# A minibinder against bacterial gluconokinase

The binder covers a largely helical surface of bacterial gluconokinase: a central helix that mixes nonpolar and charged side chains, with a loop-containing patch on either side. The 82-residue minibinder meets it with two helices and a trailing loop.

Target sequence: MSVVYVVMGVSGCGKTTIGKKLAAALNLPFYDADDFHPQANIDKMTSGKPLQDSDRWPWLDALAIKINTWSQAEGAVLACSALKEVYRERLYSDNVFAKAKQNFVYLDASFGTISKRLASRQNHFFNPSLLQSQYDTLEVPTYGIKVSVAQSTDQILTDILKEIEA

Starting binder: NHLSLEEQFAFTHLKLVALLRQMKAAKRRIERDPGSEQAKKDEKLFDRLAKEFNKYKARLERLERELKKKHGSNFKPNYTPQ

A model of the two together, with the target as the first chain:
Amino acid sequence: MSVVYVVMGVSGCGKTTIGKKLAAALNLPFYDADDFHPQANIDKMTSGKPLQDSDRWPWLDALAIKINTWSQAEGAVLACSALKEVYRERLYSDNVFAKAKQNFVYLDASFGTISKRLASRQNHFFNPSLLQSQYDTLEVPTYGIKVSVAQSTDQILTDILKEIEA
Amino acid sequence: NHLSLEEQFAFTHLKLVALLRQMKAAKRRIERDPGSEQAKKDEKLFDRLAKEFNKYKARLERLERELKKKHGSNFKPNYTPQ
């Protein structure tokens, strides 16, 4: 069975950037979990309302089907916040064709680092409360690969690839 | 057969979710008592469920393509019949 890597972390930590680079380095396709939200979730988030876990289950189930499909094929790299253990277990427990836990890649980003990144993007709509709620939600995995984002993208990728090879 | 394309997609998706859950349950029973006669039956069940999973996976992919033709490539499906 082929490997599916899940690059996880809070919004703004570089999941998409690192995920695309990792996929290129491993010659794997890249997917973004946010592309798999049903329209109802998109509408709720667009209206400014936070998702509840009852909104997440159909989305996570759809991702679990995709992860099982990709592991029967060539594998993949998936960017997904996956902040809670119960979310990661939902992806993993429905993934009968791949080893899930060891293939999580956690991008470890401090609140200060992410705050600086978001403030510098000139979007001007940075809300510390929204970022804080993600950190309050985050349950740091005790498994898989953990890499600090307080280094260059090339160094982050190098560290991830060393762990995969180990 | 009066289900819309959207309803066919949602029901196919739910079938796949149910198949994965049954496959996981069988795998857990095998791991609990490996090599037993029950584990051998669950191995055969798992193989049958995996074949069914692949059949419904192919159907879901076809329905997704049809929905994208109908609604455009940015279409976001609903996974449950509402």

All structures and outcomes described here are computed predictions, unverified by measurement. Each variant is made from, and compared with, the baseline, meaning the best design so far.

## R28K/K57M

Binder Arg28, in helix 1, has no steady contact, while Lys57, in helix 2, rests on target Thr69. Following R28K/K57M, the complex shows improved predicted binding, and this becomes the baseline. Lys28 reaches target Asn95, and Met57 lies across target Ile65, Lys66 and Thr69. An uncharged side chain probably suits the neighborhood of target Lys66 better than another lysine, though either change could contribute.

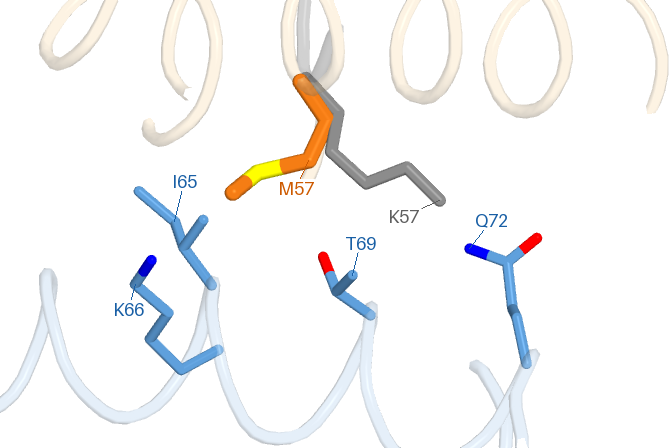
K57M beside target Ile65, Lys66, Thr69 and Gln72, with the old side chain gray, the new one orange and target residues blue. Here and below, any dashes link polar atoms that lie close in one sampled model; only those that persist from model to model count as bonds in the text.

## V17Y/F53Y/P77T

Binder Val17 touches target Asp61, Phe53 covers target Ile65 and Asn68, and Pro77 grazes target Pro38 and Gln39. Binding after these changes is predicted to be far weaker. The variant has no reliable placement on the target; the larger tyrosines may crowd the central helix.

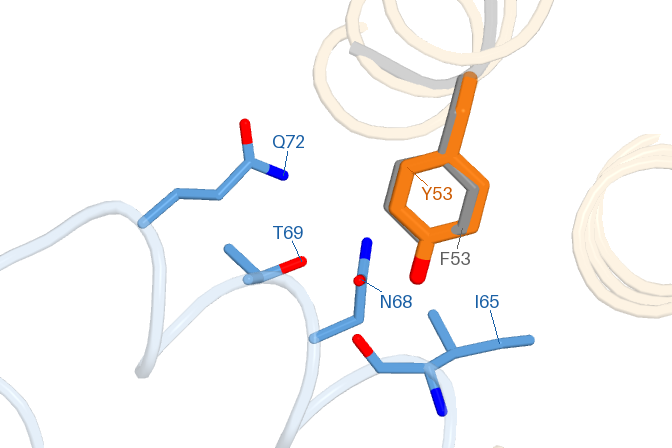
F53Y overlaid on the baseline pose, near target Ile65 and Asn68.

## V17H/Y79M

Binder Val17 sits against target Asp61. Tyr79, in the binder's loop, hydrogen-bonds to the backbone of target Phe36 and contacts Pro38, Pro58 and Ala62. Evaluated for predicted binding, the pair is strongly unfavorable. His17 bonds to the backbone of target Asp61, but binder Arg21 loses its salt bridge there, and Met79 gives up target Phe36 and Pro58. A loosened loop may be partly responsible.

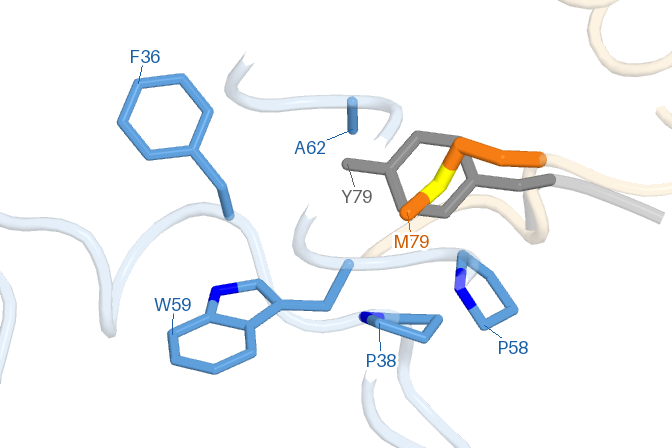
Y79M among target Phe36, Pro38, Pro58 and Ala62.

## H13R/E31D

In binder helix 1, His13 lies against target Ala62 and Ile65, and Glu31 brushes target Asn95. The predicted effect on binding, judged against the baseline, is a large reduction. No dependable pose emerges. Long, charged arginine may fit poorly where a compact ring meets nonpolar side chains.

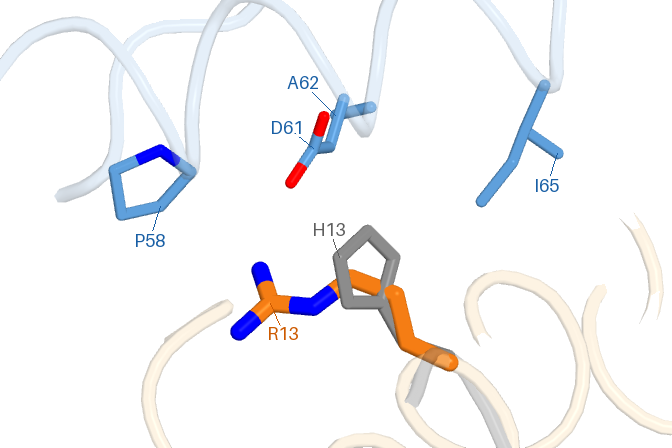
H13R overlaid on the baseline pose, near target Asp61, Ala62 and Ile65.

## L16F/F46R

Binder Leu16 contacts target Ile65, and Phe46 lightly touches target Val96. In this mutant, modelled binding is greatly diminished. Its contacts cannot be assigned with confidence, but extra bulk at the center and a charge beside the valine are both plausible causes.

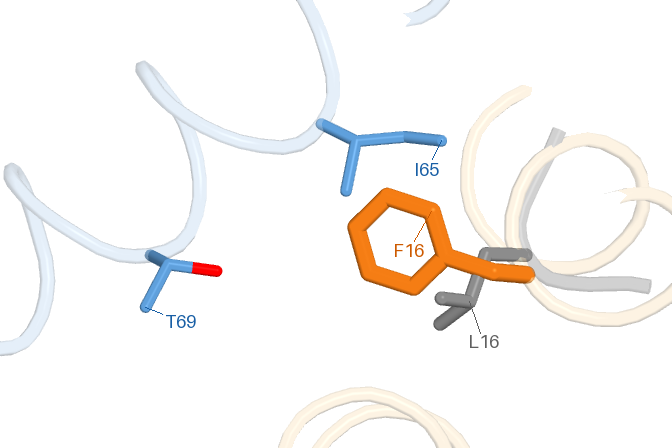
L16F overlaid on the baseline pose, near target Ile65 and Thr69.

## K28R/M57I

Binder Lys28 touches target Asn95, and Met57 spans target Ile65, Lys66 and Thr69. The prediction for K28R/M57I against the target: essentially no effect, so the baseline stays. Arg28 has no steady partner, and Ile57 only skims target Ile65 and Thr69. This variant differs from the start only at position 57, which suggests that replacing that lysine explains the earlier gain.

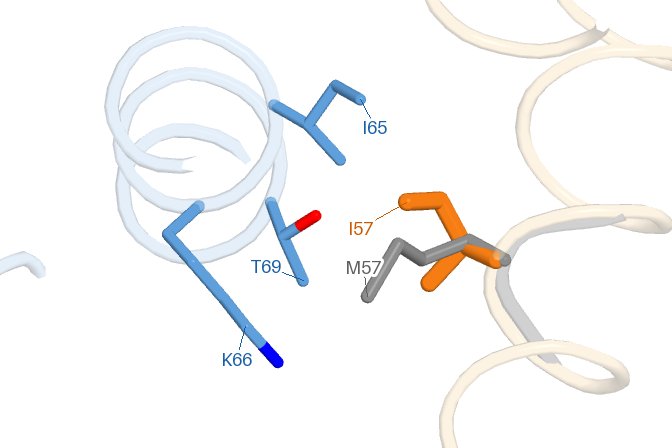
M57I beside target Ile65, Lys66 and Thr69.

## K28S/N54G/Y79M

Binder Lys28 meets target Asn95, while Asn54 and Tyr79 hydrogen-bond to target Gln72 and the Phe36 backbone, respectively. Following these changes, the complex shows impaired predicted binding. All of those interactions disappear, although Met79 still contacts target Pro38 and Ala62. The missing hydrogen bonds probably matter, and glycine may also destabilize helix 2.

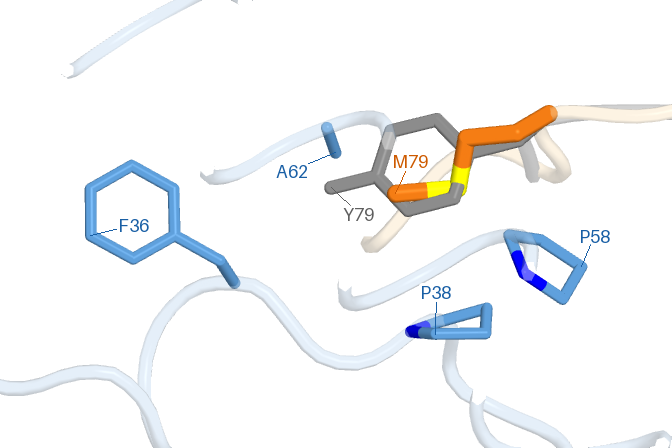
Y79M with target Phe36, Pro38, Pro58 and Ala62.

## M23K/K28P

Binder Met23 grazes target Val96, and Lys28 rests on target Asn95. Binding after M23K/K28P is expected to be weaker. Lys23 gains a hydrogen bond to target Asn68 and Pro28 keeps the Asn95 contact, but binder Asn54 lets go of target Gln72. Proline, lacking a backbone amide hydrogen, may distort helix 1.

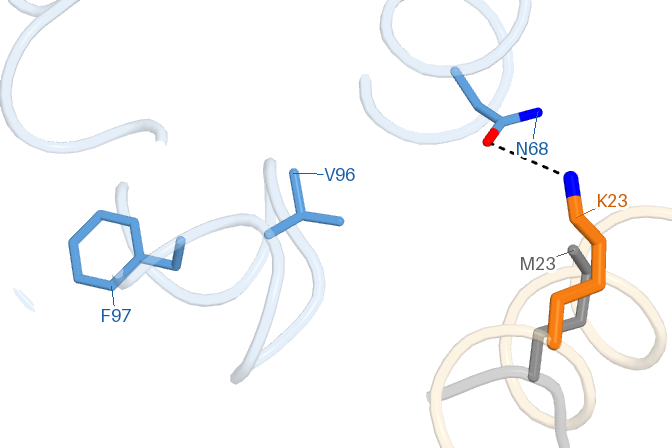
M23K near target Asn68, Val96 and Phe97.

## M23D/K76M/Y79F

Binder Met23 brushes target Val96, Lys76 contacts target Gln39, and Tyr79 bonds to the backbone of target Phe36. Assessed for its effect on binding, this set is predicted to be strongly unfavorable. Met76 adds contacts with target Phe36 and Ile42, while Asp23 scarcely reaches target Ser93. Phe79 retains the ring's packing but loses the hydrogen bond. The absent hydroxyl or the new charge near target Val96 could be responsible.

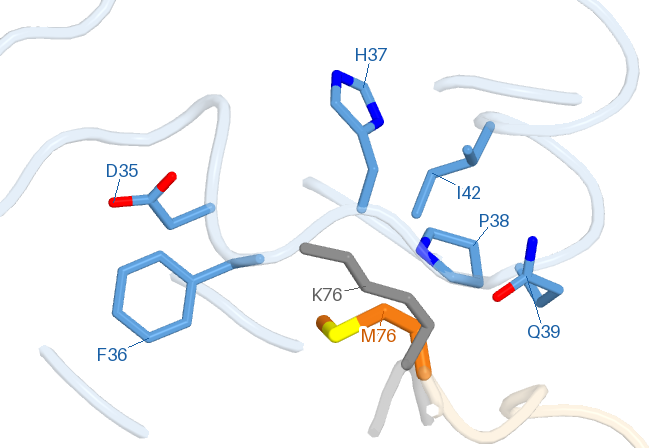
K76M beside target Phe36, Gln39 and Ile42.

## K27S/F53I/K76R

Binder Lys27 hydrogen-bonds to the backbone of target Val96, Phe53 covers target Ile65 and Asn68, and Lys76 touches target Gln39. Relative to the baseline, the computed effect on binding is a large reduction. The pose is uncertain. Serine is probably too short for the backbone bond, and isoleucine may not replace the aromatic ring's broad face.

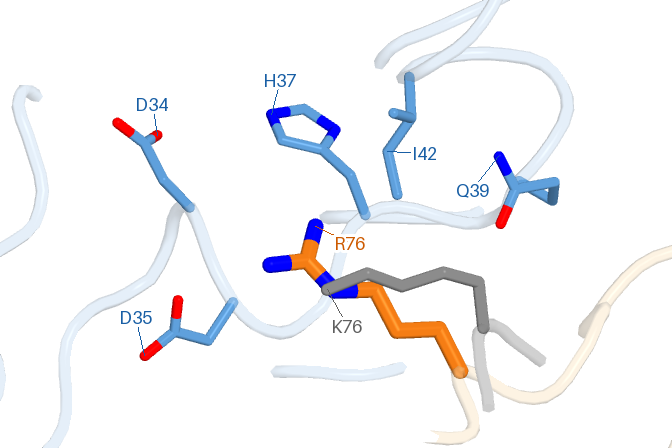
K76R near target Asp35, Gln39 and Ile42.

## L16A/E61S

Binder Leu16 leans on target Ile65, and binder Glu61 just reaches target Thr69. In this mutant, predicted binding is sharply diminished. Ala16 hardly meets that isoleucine, and binder Leu20 loses target Ala64 and Asn68. Trimming the leucine likely leaves the center underpacked, although its effect is not isolated.

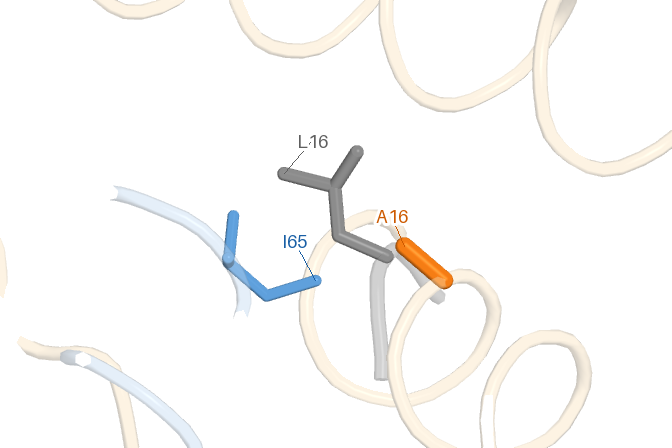
L16A beside target Ile65.

## F53N/E61Q/Y79R

Binder Phe53 lies on target Ile65 and Asn68, Glu61 skims target Thr69, and Tyr79 sits by target Pro38 and Pro58, bonded to the Phe36 backbone. The binding prediction for this combination: strongly unfavorable. No trustworthy pose results, plausibly because polar side chains replace aromatic packing in two separate regions.

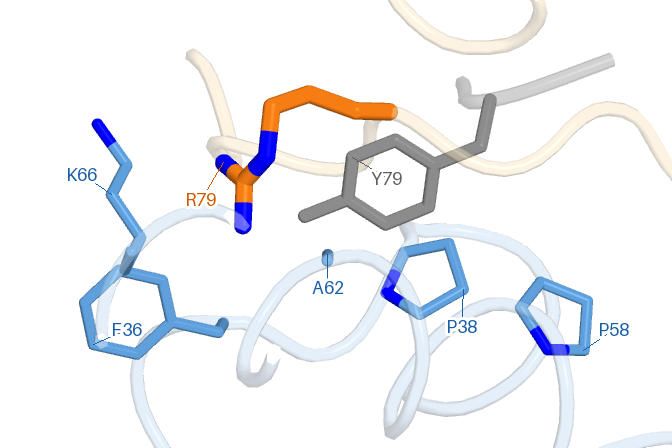
Y79R overlaid on the baseline pose, near target Phe36, Pro38 and Pro58.

## L16A/L20Q/E61R

Binder Leu16 contacts target Ile65, Leu20 meets target Ala64 and Asn68, and Glu61 grazes target Thr69. Following these changes, the complex shows severely impaired predicted binding. The binder cannot be placed reliably. Losing both leucines probably strips helix 1 of much of its nonpolar contact surface.

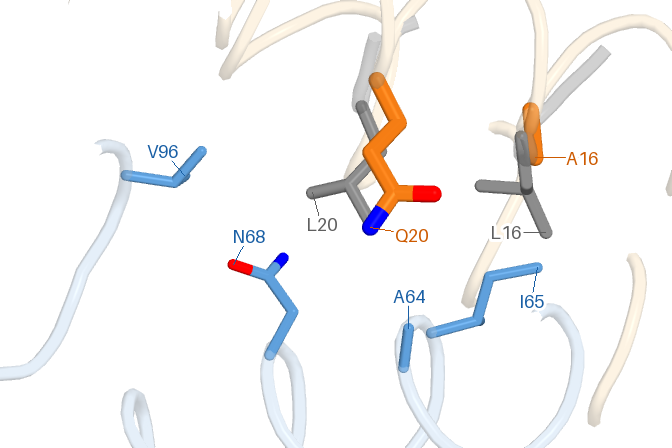
L20Q and L16A overlaid on the baseline pose, near target Ala64, Ile65 and Asn68.

## F53V/N54D/P77A

Binder Phe53 covers target Ile65 and Asn68, Asn54 bonds to target Gln72, and Pro77 brushes target Pro38 and Gln39. Binding after these changes is modelled as far weaker. Without a credible pose the cause is unclear, though reduced packing at position 53 is a candidate.

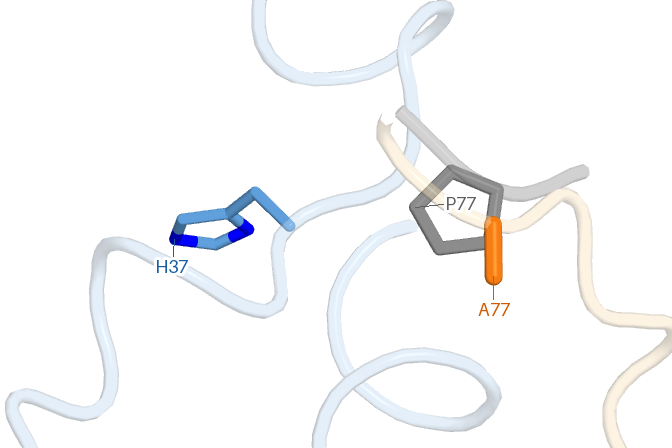
P77A overlaid on the baseline pose, near target His37.

## K24Q/F46Y/K76E

Binder Lys24 rests on target Ser93 and Val96, Phe46 lightly touches that valine, and Lys76 meets target Gln39. Evaluated for predicted binding, the variant is strongly unfavorable. Its placement is unresolved. Glutamate might be repelled near target Asp35, and the tyrosine hydroxyl might sit badly beside target Val96.

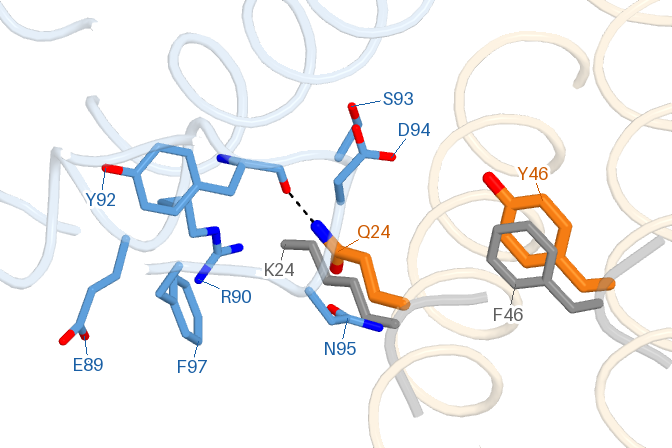
K24Q and F46Y near target Glu89, Ser93, Asn95 and Phe97.

## M57V/F75Y/N78Q

Binder Met57 spans target Ile65, Lys66 and Thr69. In the binder's loop, Phe75 has no steady contact and Asn78 grazes target Gln39. The predicted effect on binding, judged against the baseline, is an improvement, and these changes are carried forward. Val57 only skims target Ile65 and Thr69, and neither new loop residue steadily touches the target. Binder Lys76 gains target Pro38, while Arg21 loses its salt bridge to target Asp61. These contacts do not readily explain the gain.

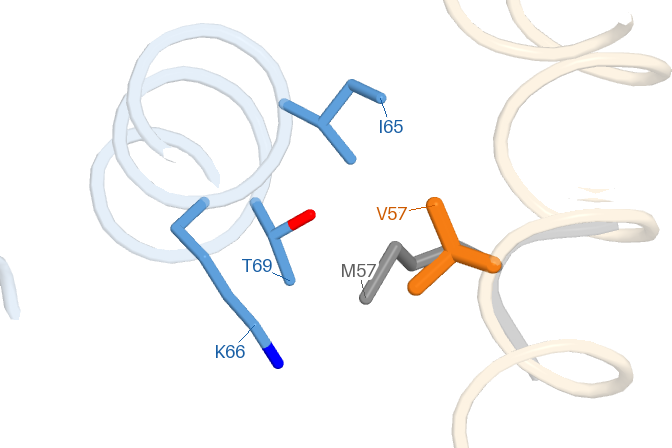
M57V beside target Ile65, Lys66 and Thr69.

## F46Y/E64L

In binder helix 2, Phe46 sits against target Val96 and Glu64 brushes target Lys66. In this mutant, expected binding is greatly diminished. There is no reliable pose. Burying a hydroxyl or removing an acid near the target's lysine could each be costly.

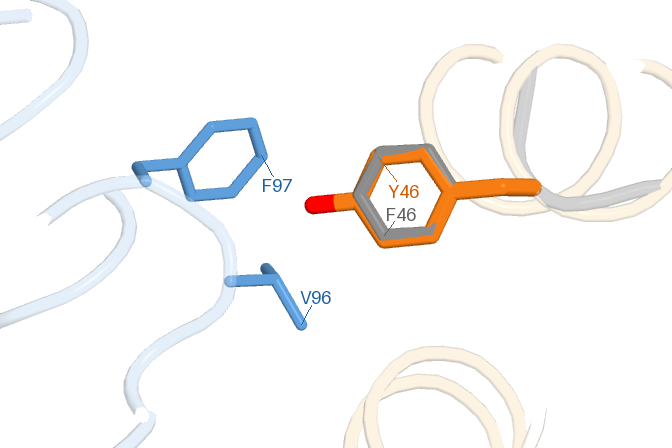
F46Y overlaid on the baseline pose, near target Val96 and Phe97.

## R28K/K57V/F75Y/N78Q

The best design is the M57V/F75Y/N78Q variant, which also inherits R28K. Its predicted binding is far better than that of the start, and its interface is modelled with confidence.

Final binder: NHLSLEEQFAFTHLKLVALLRQMKAAKKRIERDPGSEQAKKDEKLFDRLAKEFNKYVARLERLERELKKKHGSNYKPQYTPQ

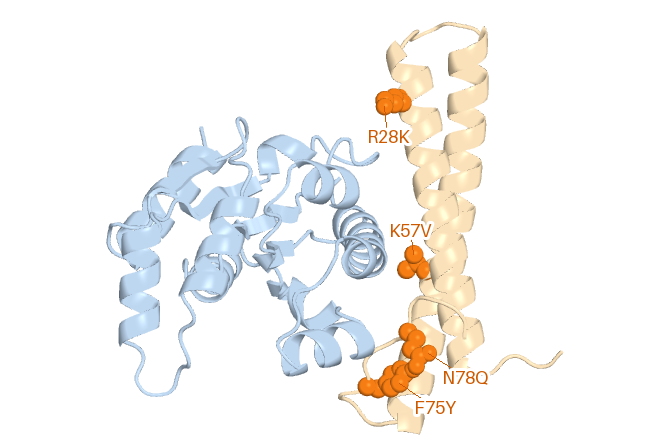
The final complex, with the target pale blue, the binder pale orange and side chains that differ from the start as orange spheres.

## What the target wants from a binder

The predictions favor close, mostly nonpolar packing along the target helix from Asp61 to Asn68, supplied by binder His13, Leu16, Val17, Leu20 and Phe53. At binder position 57, designs with methionine, isoleucine or valine fare better than the one with lysine.

On one flank, they favor nonpolar binder Met23 and Phe46 against target Val96, with binder Lys27 reaching its backbone. On the other, binder Tyr79 offers a ring for target Pro38 and Pro58 and a hydroxyl for the Phe36 backbone, while binder Lys76 bonds to the backbone of target Asp35. Binder Asn54 provides a polar partner for target Gln72.

Because the changes come in groups, the warnings are inferences. The predictions argue against resizing the central nonpolar residues or making them polar, adding hydroxyls to binder Phe46 or Phe53, replacing Tyr79, and putting proline or glycine in the helices. A new contact alone is no assurance of better predicted binding.